# Substitutions in a minibinder against a Fusobacterium TenpIN toxin

Target sequence: MSVRLFYILTAAFYSDHQDLKEIMKKQNRPYFMYQLIVNGIEFAIPLRSHIDHNDYFFIGYSPEGDKCGIDYSKAVIITDKNRYLESTTVKIRKSEYMMIVGKEHLIKKGFLKYIKKYVKAYKIVSQGKGSSAEQAVCQYSTLQNYHNELGI

Starting binder sequence: MKKLKDGGYAIDKDGFLAEVYLEDGKYKVYQAYRPDDKLAEFKTLKEADEYVDKIKDEYLTVNQ

The target is a TenpIN family toxin from a Fusobacterium type III toxin-antitoxin system. The 64-residue binder meets it in two main places. Binder loop 33–38 lies against a polar, largely basic patch that includes target K26, R29, S49 and H50. The binder's C-terminal segment runs beside target residues 90–94, pairing backbone to backbone.

Every structure and binding effect described here comes from computation, and none has been measured. Each design is made from the best one so far, the incumbent, and compared with it.

## I11K, Y33R and N63P

Binder I11 has no stable target contact, Y33 rests against target I8, N28 and T88, and N63 touches target R4. Replacing all three brings a large predicted loss, and the binder cannot be placed reliably. Added positive charge near a basic surface or a proline-constrained tail could be responsible, but the effects cannot be separated.

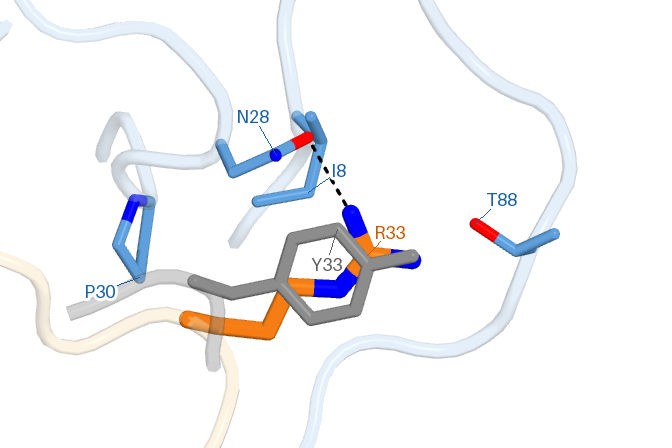
Y33R, with the old side chain in gray, the new one in orange, and target I8, N28, P30 and T88 in blue. The close-ups each come from a single predicted structure, whose polar contacts are dashed; the text counts only contacts that most of the models share.

## D36S, D37Y and E58M

In the binder loop, D36 forms a salt bridge with target R29, and D37 with target R93. Helical E58 makes a backbone hydrogen bond to target K94. Computed binding goes down sharply, leaving no dependable pose. Removing two carboxylates that pair with arginines is a plausible cause.

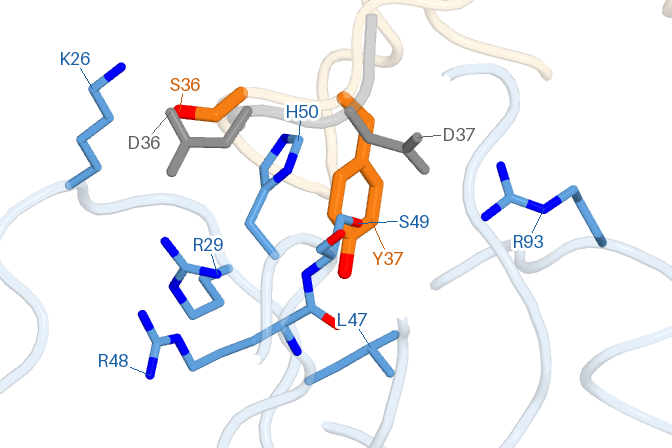
D37Y and D36S, laid onto the incumbent's pose near target R29, S49, H50 and R93.

## D36Q

Besides pairing with target R29, binder D36 leans on target H50 and bonds to it through the backbone. Glutamine here is computed to be strongly unfavorable, and its contacts are uncertain. The longer, neutral amide probably cannot stand in for a compact negative charge.

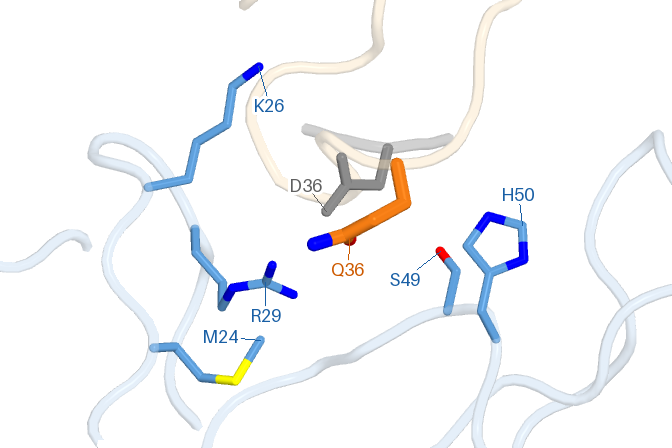
D36Q beside target K26, R29, S49 and H50.

## L60E

On the binder's C-terminal strand, L60 pairs its backbone with target I92 and lies against target K94 and Y97. Glutamate gives a predicted gain, and this design becomes the incumbent. E60 keeps the same contacts, so they do not explain the improvement, although a negative charge may suit the basic surroundings.

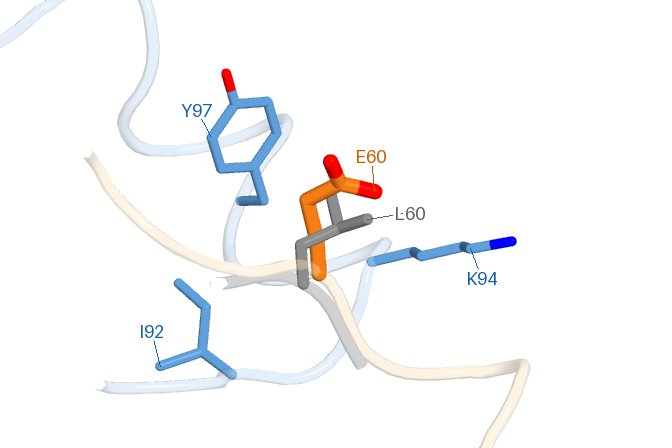
L60E with target I92, K94 and Y97.

## D36Q and D37F

Both binder aspartates hydrogen-bond to target S49, in addition to their salt bridges. The double substitution is far inferior by the score and yields no trustworthy complex. Since D36Q alone produces a large loss, this design says little about phenylalanine at 37.

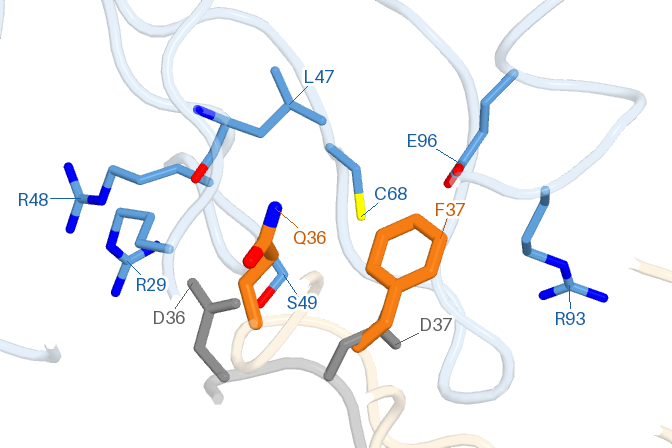
D37F and D36Q among target R29, S49, R93 and E96.

## Y59W

Binder Y59 extends from its strand across target K91, I92 and R93. With tryptophan, computed binding goes down steeply. W59 touches only R93 of the three, suggesting that the larger ring does not settle along the target strand in this version of the binder.

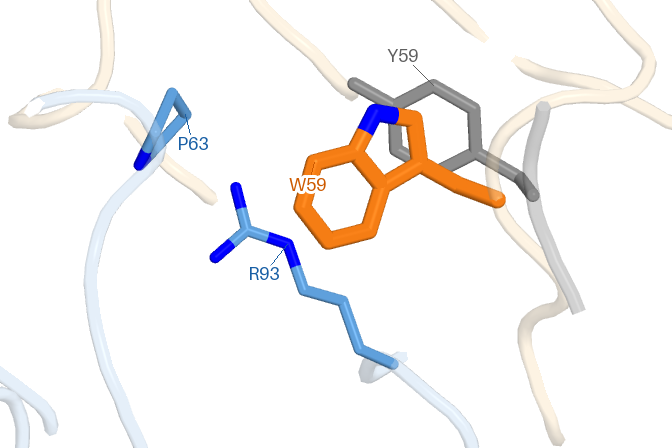
Y59W near target P63 and R93, with the old binder laid onto the new pose.

## G15A, Y59G and N63A

Binder G15 only grazes target K91, Y59 covers target residues 91–93, and N63 contacts target R4 and the L5 backbone. The outcome is a large predicted loss, with no clear binding arrangement. Losing the aromatic ring is a likely contributor, though none of these substitutions is tested alone.

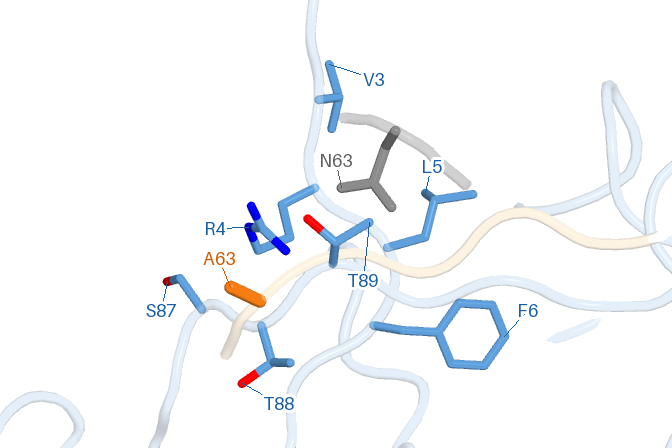
N63A, laid onto the incumbent's pose beside target R4, L5, T88 and T89.

## P35V and E58Q

Binder loop residue P35 sits against target K26 and R29, while E58 holds target K94 through the backbone. Computed binding is essentially unchanged, and the incumbent stays. V35 retains only the K26 contact, and binder R34 trades its hydrogen bond to target S49 for a backbone bond to target N28. Q58 keeps its bond, as expected for an interaction that does not use the side chain.

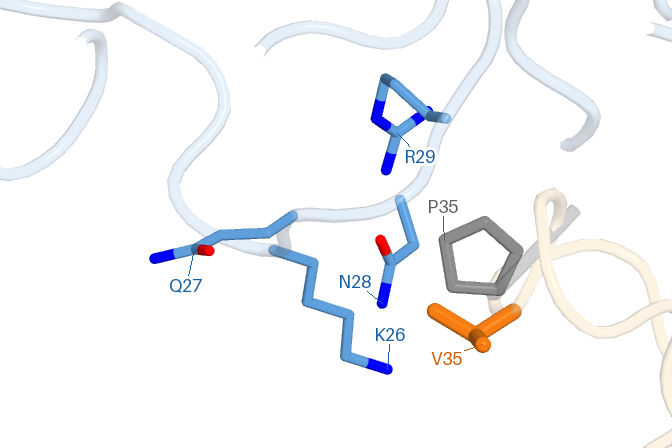
P35V next to target K26, Q27, N28 and R29.

## Q64E

In the incumbent, the binder's terminal Q64 has no persistent target contact. Glutamate is computed to be about neutral and is not kept. Its backbone bonds to target S2, and binder F16 now touches target K91. A bond at a potentially mobile chain end may be worth little.

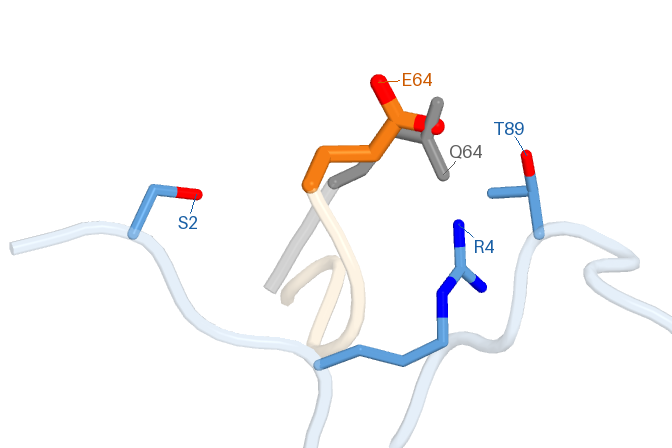
Q64E with target S2, R4 and T89.

## D36S

Serine replaces binder D36, which engages target R29, S49 and H50. The substitution is computed to be highly unfavorable, and no reliable pose emerges. A short neutral side chain fares as poorly as a long one, which points to charge as the missing property.

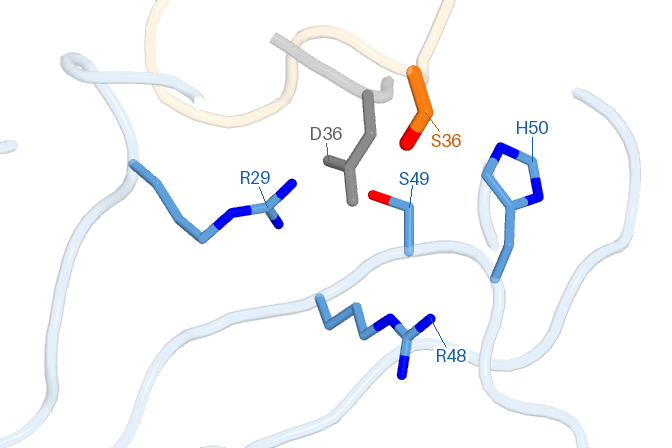
D36S beside target R29, R48, S49 and H50.

## D37F and Y59F

Binder D37 bonds to target S49 and R93 but also sits near the like-charged target E96. Binder Y59 lies across target residues 91–93. With phenylalanine at both positions, computed binding goes up, and the pair joins L60E in the incumbent.

F37 packs against target S49, S62, P63 and R93, while F59 preserves the tyrosine's contacts. Binder D36 exchanges target R29 for K26. Broader packing and relief of repulsion at 37 may explain the gain, but removing the hydroxyl at 59 could also contribute.

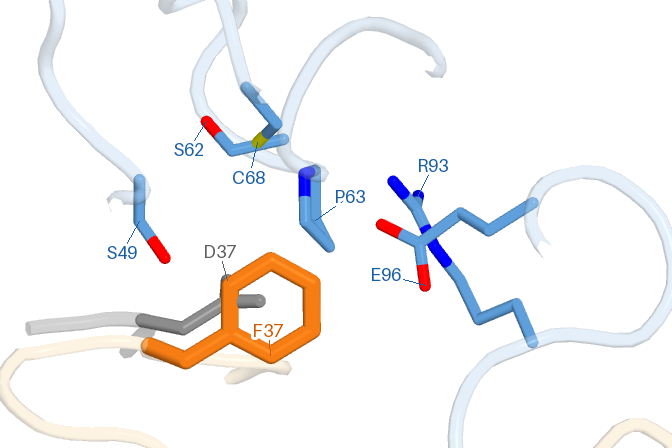
D37F among target S49, S62, P63, R93 and E96.

## D36Q alongside F37 and F59

Binder D36 now forms its salt bridge with target K26 and still bonds to target H50 through the backbone. Glutamine leads to a large predicted loss. Q36 still touches K26 and keeps the H50 bond, but the salt bridge is gone, again implicating charge. Binder F16 and T61 also lose contact with target K91.

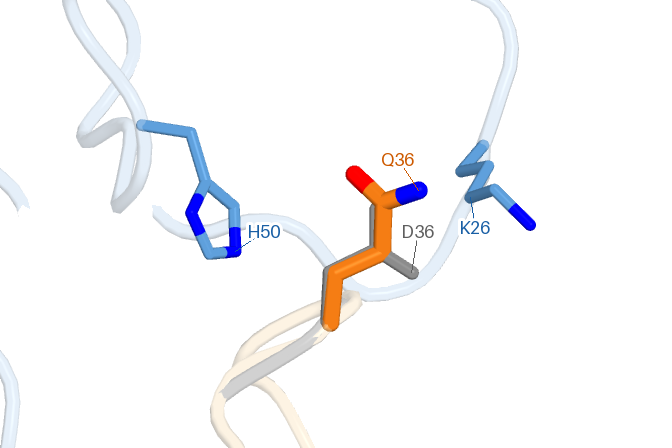
D36Q with target K26 and H50.

## D12E, Q31S and F59W

All three positions lie on binder strands. D12 has no regular target partner, Q31 hydrogen-bonds to the backbone of target K91, and F59 covers target residues 91–93. This design is superior by the score and becomes the incumbent.

Neither E12 nor S31 holds a steady contact, but W59 now spans target K91, I92 and R93. Binder Y33 leaves target I8 and N28 for K91, while binder A32 and R34 gain hydrogen bonds to target N28 and S49, respectively. The smaller residue at 31, or the inherited F37, may help tryptophan fit where it previously did not, though no single substitution can be credited.

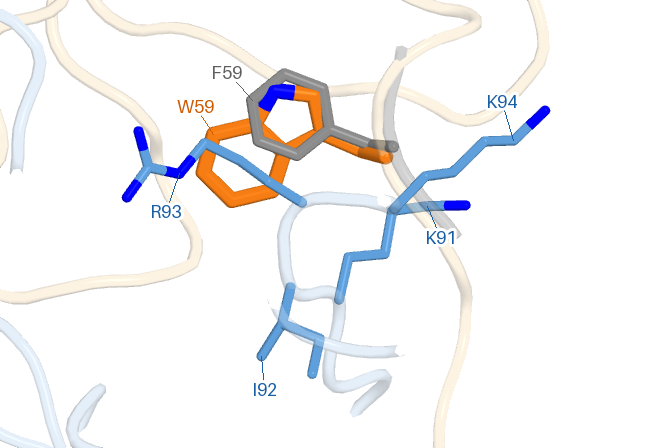
F59W against target K91, I92, R93 and K94.

## E60V

Binder E60 pairs with the backbone of target I92 and rests on target K94 and Y97. Valine leaves computed binding about level, so E60 remains. V60 makes the same contacts, although binder D57 loses its backbone bond to target K94. Charge therefore seems dispensable at 60, perhaps because valine's preference for strands compensates.

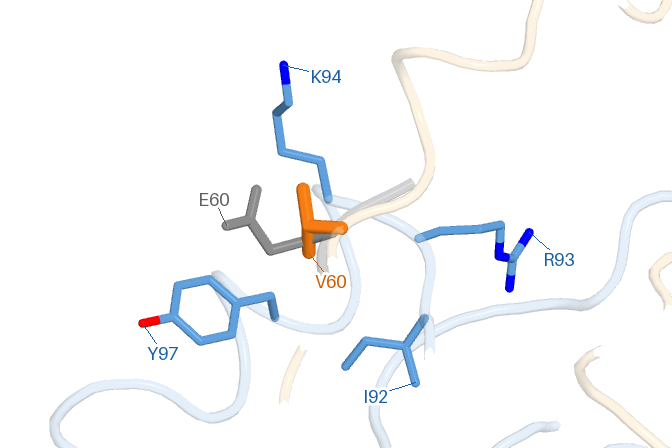
E60V beside target I92, R93, K94 and Y97.

## Y33L, F37Q and V62W

Binder Y33 touches target K91, and F37 occupies the patch around target P63. Binder V62 nestles among target F6, V90, I92 and Y97, with backbone bonds to target L5 and V90. Together the substitutions are computed to be very unfavorable, and the binder's placement becomes uncertain. Tryptophan may overfill the valine's niche, but losing the two loop rings could matter as much.

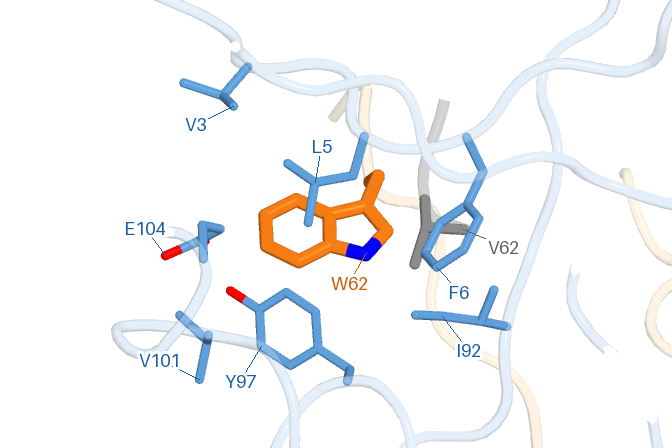
V62W amid target L5, F6, I92 and Y97.

## F37E

The ring of binder F37 contacts target S49, S62, P63 and R93. Glutamate is inferior by the score and is not adopted. E37 restores a hydrogen bond to S49 and a salt bridge with R93, but no longer reaches P63. Aromatic packing appears to be worth more here than these polar bonds, which must compete with water.

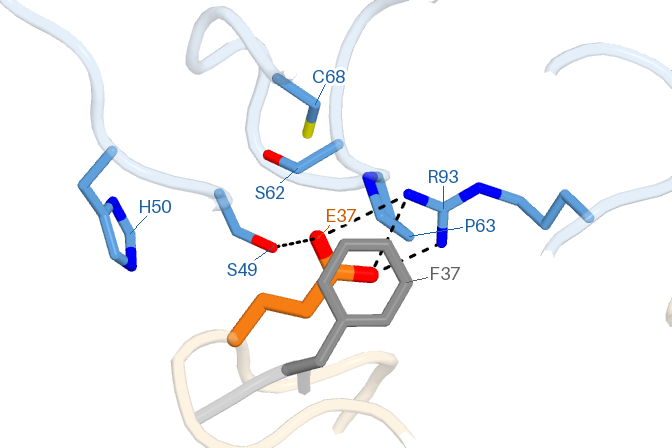
F37E with target S49, S62, P63 and R93.

## The resulting design

Best binder sequence: MKKLKDGGYAIEKDGFLAEVYLEDGKYKVYSAYRPDFKLAEFKTLKEADEYVDKIKDEWETVNQ

This design carries D12E, Q31S, D37F, Y59W (by way of phenylalanine) and L60E. Together they give a large predicted gain over the start.

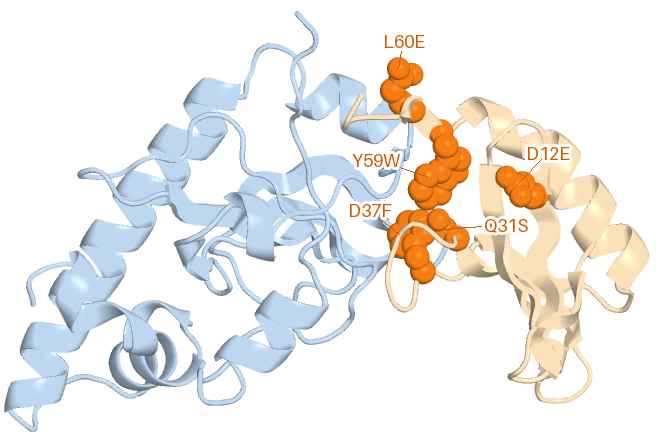
The whole final complex, with the target in pale blue, the binder in pale orange and the substituted side chains as orange spheres.

## What this target wants from a binder

In the binder loop, the predictions favor different chemistry at two adjacent positions. Aspartate is preferred at 36, probably for its charge near target K26 and R29, although the final model retains only its backbone bond to target H50. At 37, phenylalanine is favored over glutamate, spreading from target S49 to P63 and R93. Binder R34 and K38 form salt bridges with target E96 and E64, but neither is tested by substitution.

Along the C-terminal segment, the favored designs keep backbone pairing with target residues 90–94 and an aromatic ring at binder position 59, where tryptophan's fit depends on the rest of the sequence. Position 60 accepts glutamate or valine, and the compact V62 occupies a hydrophobic niche. Positions 35, 58 and 64 tolerate the substitutions tried.

The predictions argue most clearly against neutralizing binder D36. More tentatively, because the evidence comes from combined substitutions, they also disfavor removing the ring at 33 or 59, enlarging V62, and replacing N63 with proline or alanine.